# Antibody Fv variants against a Bacillaceae XRE family regulator

The target was the XRE family transcriptional regulator from Bacillaceae, master regulator for biofilm formation.

Target sequence: MLGNIIQKLRKEKNLTLSQLAEKTSISKSYLSQIERNIQSNPSIEILGKIAKVLDVDIQTLLSQDTAKSDTNDNGKGNVKNWNIFINIALESGLINEKDLIELRKALQKGKK

Starting Fv, numbered sequentially along each chain: VH: QVQLVQSGAEVKKPGSSVKVSCKASGYTSGNNAVSWVRQAPGQGLEYLGIILIQMGFTNYNEKFKGRVTITADKSTSTAYMELSSLRSEDTAVYYCARQKVIIGTTREGKQVWGQGTMVTVSS VL: DVVMTQSPLSLPVTLGQPASISCRSSQSVVDSKGINLLYWFQQRPGQSPRRLIYKGSNRDSGVPDRFSGSGSGTDFTLKISRVEAEDVGVYYCMQRSQSPITFGQGTKLEIK

All structures and rankings came from computational predictions of each variant's interface, and none was measured.

## Heavy-chain p.Ile103Tyr + light-chain p.Ser32Asn

The design combining heavy-chain p.Ile103Tyr + light-chain p.Ser32Asn ranked lower than the starting baseline. In CDR-H3, Ile103 had rested against target Asn87 and Ile88, while Ser32 in CDR-L1 had hydrogen-bonded to target Glu97 through both backbone and side chain. The variant could not be placed reliably. Either larger side chain may have fitted poorly, but their effects were not separable.

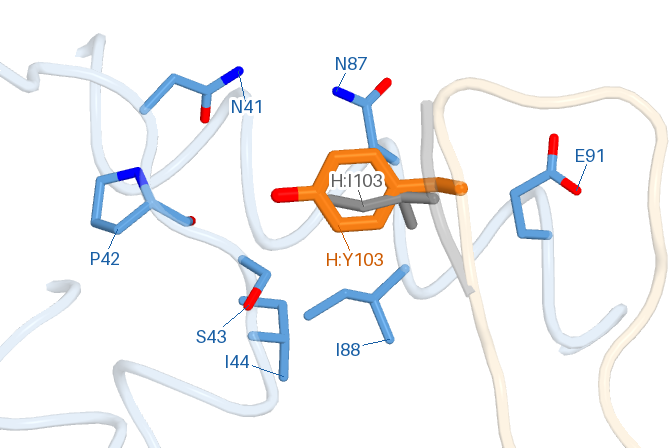
Heavy-chain p.Ile103Tyr near target Asn87, Ile88 and Glu91, with the old side chain gray, the new one orange and target residues blue. Each close-up shows one of several predicted models, with close polar atoms joined by dashes; the text goes by what most predictions agree on, which may be fewer bonds.

## Heavy-chain p.Asn31Ile + p.Gln99Arg

Heavy-chain p.Asn31Ile + p.Gln99Arg ranked higher and became the baseline. In CDR-H1, Asn31 had only grazed target Ile88, whereas Ile31 packed against it. In CDR-H3, Gln99 had lacked a stable partner, whereas Arg99 hydrogen-bonded to the backbone of target Glu91 and Ser92. The binder shifted, and heavy-chain Met55 lost contact with target Ile88. Both the nonpolar packing and a long hydrogen-bond donor reaching the end of a helix plausibly helped, although neither replacement was tested alone.

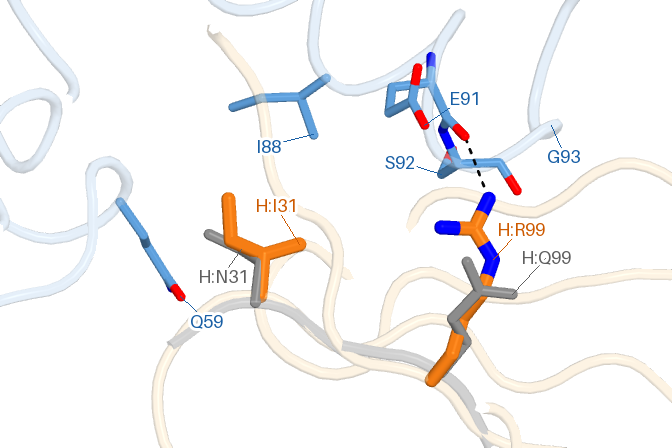
Heavy-chain p.Asn31Ile + p.Gln99Arg with target Ile88, Glu91 and Ser92.

## Light-chain p.Arg96Leu

With light-chain p.Arg96Leu, the design ranked lower. Arg96 in CDR-L3 had donated hydrogen bonds to the backbone of target Leu90 and Glu91. The leucine side chain, which has no donor, lay against target Gly93. Neither this packing nor the restored contact between heavy-chain Met55 and target Ile88 appeared to compensate, and arginine was retained.

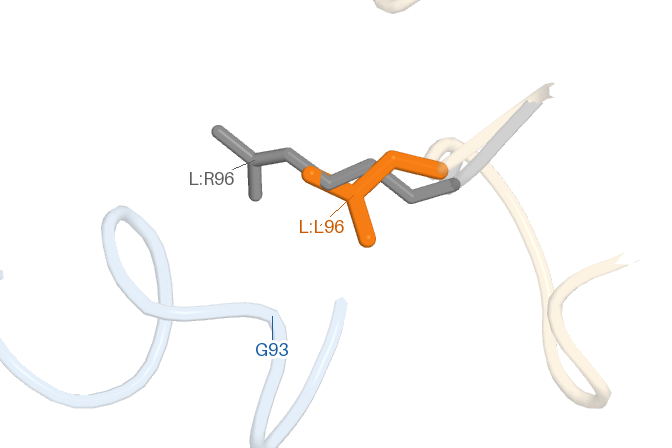
Light-chain p.Arg96Leu beside target Gly93.

## Light-chain p.Asp31Arg + p.Lys55Tyr

Light-chain p.Asp31Arg + p.Lys55Tyr ranked far lower than the baseline. Asp31 in CDR-L1 had sat near the similarly charged target Glu97, and Lys55 in CDR-L2 had formed a salt bridge with target Glu91. No dependable binding mode emerged. Removing the lysine's charge may have outweighed any relief of repulsion, or arginine may itself have been hard to accommodate.

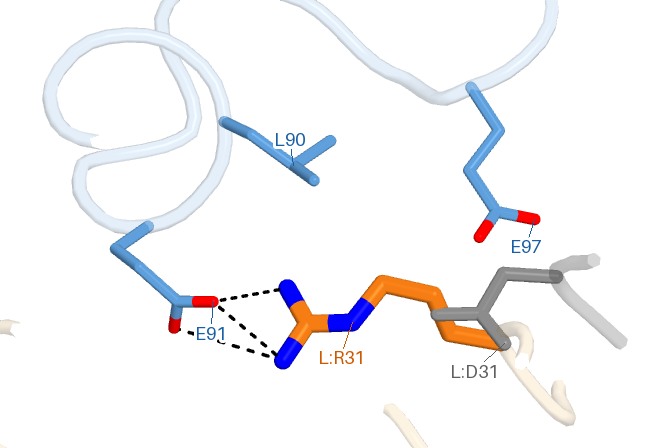
Light-chain p.Asp31Arg with target Leu90, Glu91 and Glu97.

## Heavy-chain p.Val101Tyr

The single replacement heavy-chain p.Val101Tyr ranked far lower. Val101 in CDR-H3 had nestled against Ile88, Glu91 and Ser92 on a target helix. The variant's placement was too uncertain to assign contacts, but a site suited to compact valine probably lacked room for an aromatic ring.

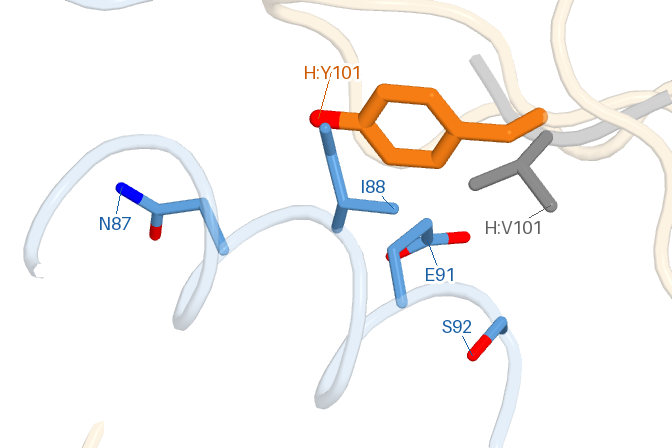
Heavy-chain p.Val101Tyr among target Asn87, Ile88, Glu91 and Ser92.

## Light-chain p.Gln98Thr

Light-chain p.Gln98Thr left the ranking essentially unchanged and was not carried forward. Gln98 in CDR-L3 had made only glancing contact with target Asn96 and Lys98. Threonine packed against target Lys98 and hydrogen-bonded to it, so the added contacts brought no evident advantage.

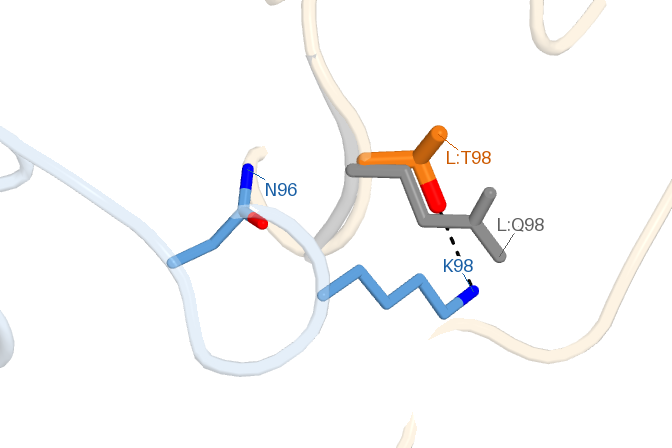
Light-chain p.Gln98Thr beside target Asn96 and Lys98.

## Heavy-chain p.Gly30Ser + light-chain p.Ser97Glu

Pairing heavy-chain p.Gly30Ser + light-chain p.Ser97Glu gave a design that ranked lower. In CDR-H1, Gly30 had made no consistent contact, and serine only brushed target Gln59. In CDR-L3, Ser97 had skimmed target Asn96. Glutamate bonded to that residue through its own backbone but brought a negative charge near target Glu97. The binder moved, and light-chain Arg96 gained a salt bridge with target Glu91. Repulsion may have outweighed these gains, although the heavy-chain replacement could also have contributed.

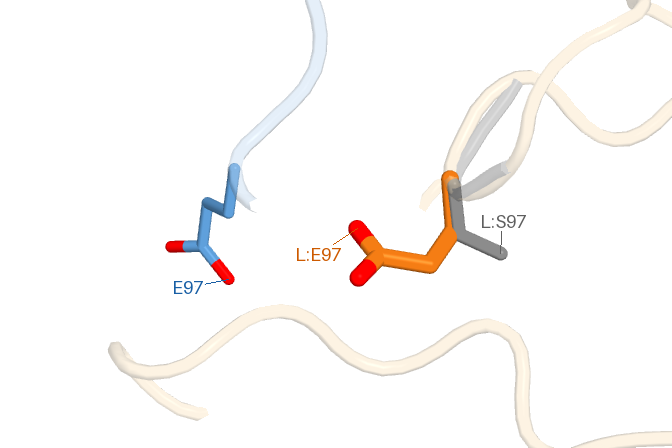
Light-chain p.Ser97Glu with target Glu97.

## Heavy-chain p.Ile103Leu

Heavy-chain p.Ile103Leu ranked about level with the baseline, which was kept. Leucine covered target Asn87 and Ile88 as isoleucine had, suggesting that this CDR-H3 position accepted different branching in an aliphatic side chain of the same size.

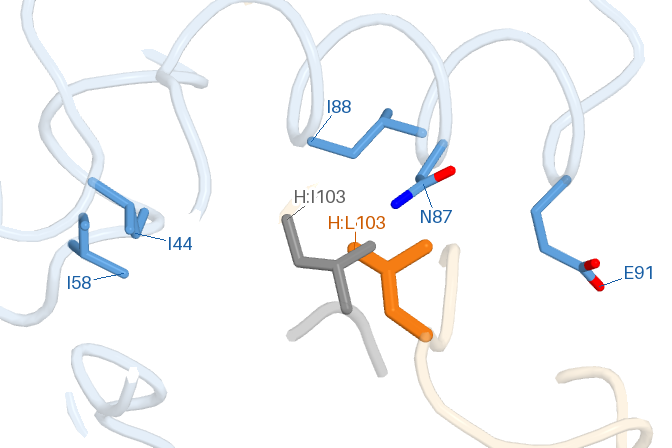
Heavy-chain p.Ile103Leu near target Asn87, Ile88 and Glu91.

## Heavy-chain p.Ile31Asn + p.Phe57Trp

The design carrying heavy-chain p.Ile31Asn + p.Phe57Trp ranked lower. The restored Asn31 still met target Ile88, and Trp57 in CDR-H2 kept phenylalanine's contacts with target Phe85 and Leu94. Heavy-chain Leu52 and Met55 gained packing against target Ser92 and Ile88, respectively, and light-chain Arg96 formed a salt bridge with target Glu91. These contacts did not explain the decline.

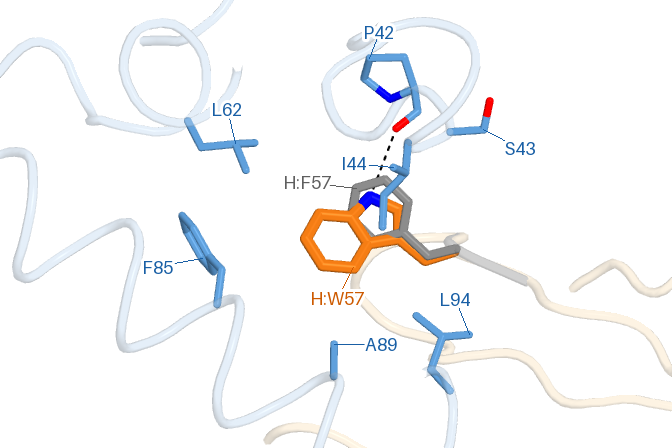
Heavy-chain p.Phe57Trp with target Ile44, Leu62, Phe85 and Leu94.

## Heavy-chain p.Thr58Ala

With heavy-chain p.Thr58Ala, the design ranked higher and was adopted as the baseline. Thr58 in CDR-H2 had scarcely reached target Leu94, whereas Ala58 made a backbone-to-backbone hydrogen bond with target Ile44. The backbone of heavy-chain Gly56 also bonded to target Asn41, and the neighbouring Phe57 left target Leu94 while gaining target Ile44 and Ile58. Trimming the branched side chain may have let the loop settle closer to the target.

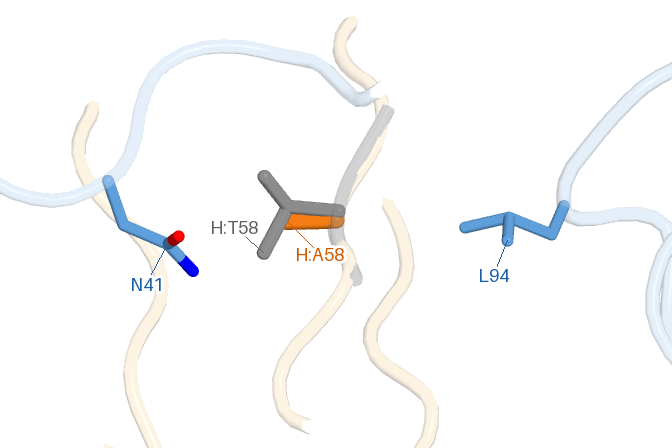
Heavy-chain p.Thr58Ala with target Asn41 and Leu94.

## Heavy-chain p.Phe57Arg + p.Arg107Lys

Heavy-chain p.Phe57Arg + p.Arg107Lys ranked lower than the new baseline. Phe57 had occupied a hydrophobic patch formed by target Ile44, Leu47, Ile58, Leu62 and Phe85. Arginine kept only the Leu62 packing and hydrogen-bonded to target Asn41, while heavy-chain Ala58 lost its backbone bond. Position 107 in CDR-H3 made marginal contact with target Glu91 before and after, so the lost aromatic packing was the likelier cause.

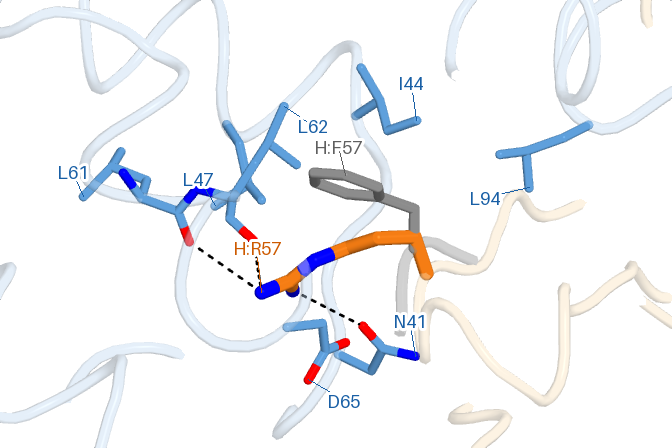
Heavy-chain p.Phe57Arg among target Asn41, Ile44, Leu47 and Leu62.

## Light-chain p.Asp31Lys + p.Lys55Arg

Together, light-chain p.Asp31Lys + p.Lys55Arg ranked far lower. In the baseline, Asp31 lay near target Glu97 and Lys55 paired with target Glu91. Both replacements suited those acids in charge, yet no trustworthy complex was predicted. The salt bridge may have depended on lysine's shape, or Asp31 may have had a role that its contacts did not reveal.

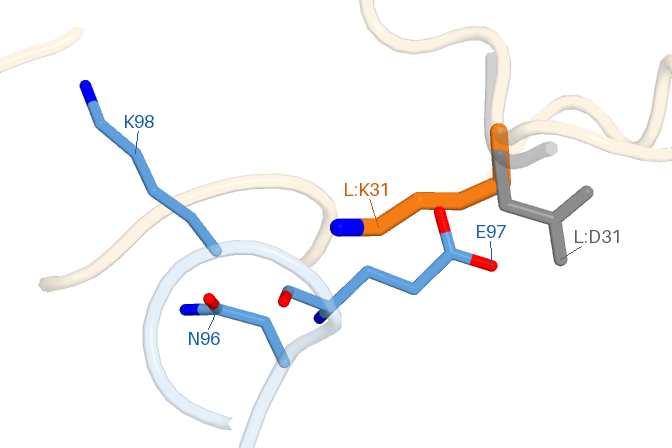
Light-chain p.Asp31Lys near target Asn96, Glu97 and Lys98.

## Heavy-chain p.Ala33His + p.Ile51Asn

The combination heavy-chain p.Ala33His + p.Ile51Asn ranked far lower. Ala33 in CDR-H1 and Ile51 in CDR-H2 had only lightly touched target Ser92 and Asn41, respectively, and the variant's orientation was unresolved. Such slight contacts did not account for the drop. Histidine may have crowded the interface, or asparagine may have weakened the loop's hydrophobic support.

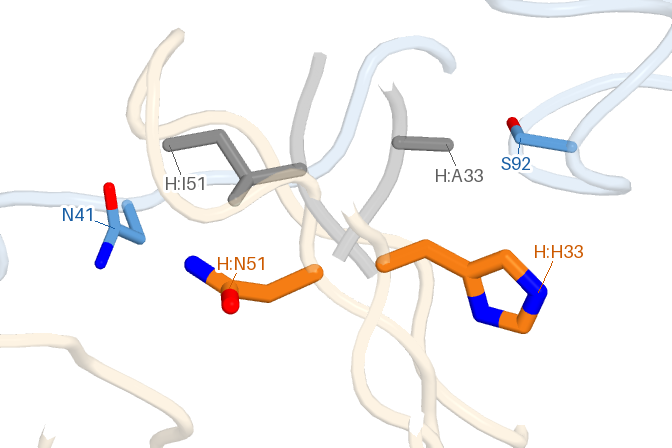
Heavy-chain p.Ala33His + p.Ile51Asn with target Asn41 and Ser92.

## Light-chain p.Ser32Asp + p.Ser97Glu

Light-chain p.Ser32Asp + p.Ser97Glu produced a design that ranked far lower. Asp32 kept the backbone bond to target Glu97 and packed against it, but lost serine's side-chain bond. Position 97, formerly just within reach of target Asn96, also placed a carboxylate near target Glu97. Light-chain Arg96 gained a salt bridge with target Glu91, but heavy-chain Gly56 and Ala58 lost their backbone bonds, and the intervening Phe57 lost target Ile58. The clustered negative charge probably disturbed the wider interface.

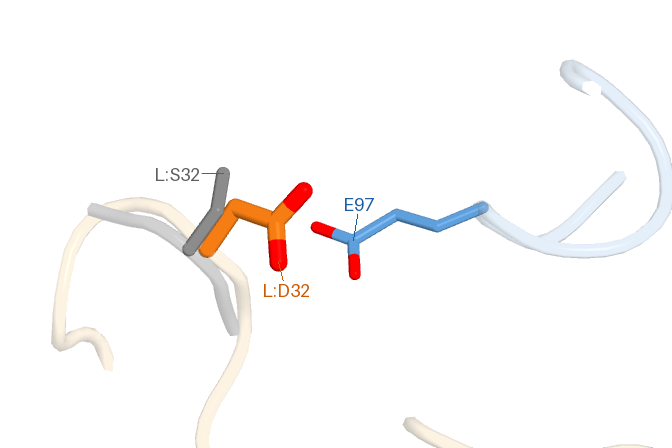
Light-chain p.Ser32Asp beside target Glu97.

## Heavy-chain p.Asn31Ile + p.Thr58Ala + p.Gln99Arg

The best design overall carried heavy-chain p.Asn31Ile + p.Thr58Ala + p.Gln99Arg and ranked far higher than the start. Its interface, predicted with moderate confidence, also included hydrogen bonds from the heavy-chain framework to target Tyr30, Gln39 and Asn41.

Final sequence: VH: QVQLVQSGAEVKKPGSSVKVSCKASGYTSGINAVSWVRQAPGQGLEYLGIILIQMGFANYNEKFKGRVTITADKSTSTAYMELSSLRSEDTAVYYCARRKVIIGTTREGKQVWGQGTMVTVSS VL: DVVMTQSPLSLPVTLGQPASISCRSSQSVVDSKGINLLYWFQQRPGQSPRRLIYKGSNRDSGVPDRFSGSGSGTDFTLKISRVEAEDVGVYYCMQRSQSPITFGQGTKLEIK

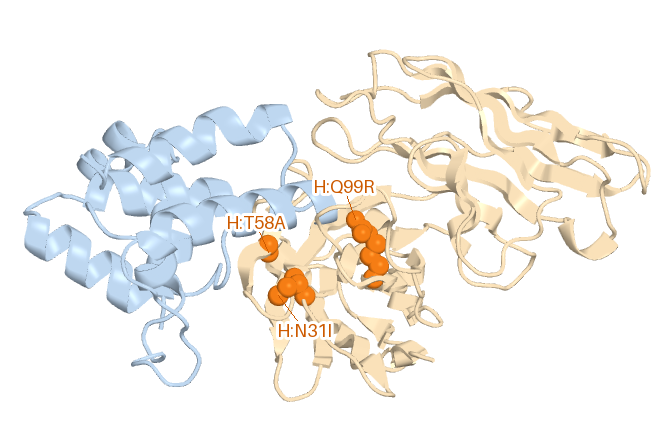
The final complex, with the target pale blue, the binder pale orange and side chains that differ from the start as orange spheres.

The predictions favored aliphatic side chains around target Ile88: isoleucine at heavy-chain 31, compact valine at 101, and isoleucine or leucine at 103. In CDR-H2, they favored Phe57 on the hydrophobic patch around target Ile44 and Phe85, followed by a small Ala58 that bonded through its backbone.

Among polar contacts, they favored arginines at heavy-chain 99 and light-chain 96, bonding to the target backbone from Leu90 to Ser92, although heavy-chain Arg99 shared its credit with Ile31. The best design also kept light-chain Lys55 against target Glu91 and light-chain Ser32 against target Glu97.

The predictions disfavored tyrosine at heavy-chain 101 and leucine at light-chain 96. On the less direct evidence of paired replacements, they also argued against adding acids near target Glu97, changing light-chain Asp31 and Lys55 together, exchanging heavy-chain Phe57 for arginine or tryptophan, and combining bulk at heavy-chain 33 with polarity at 51.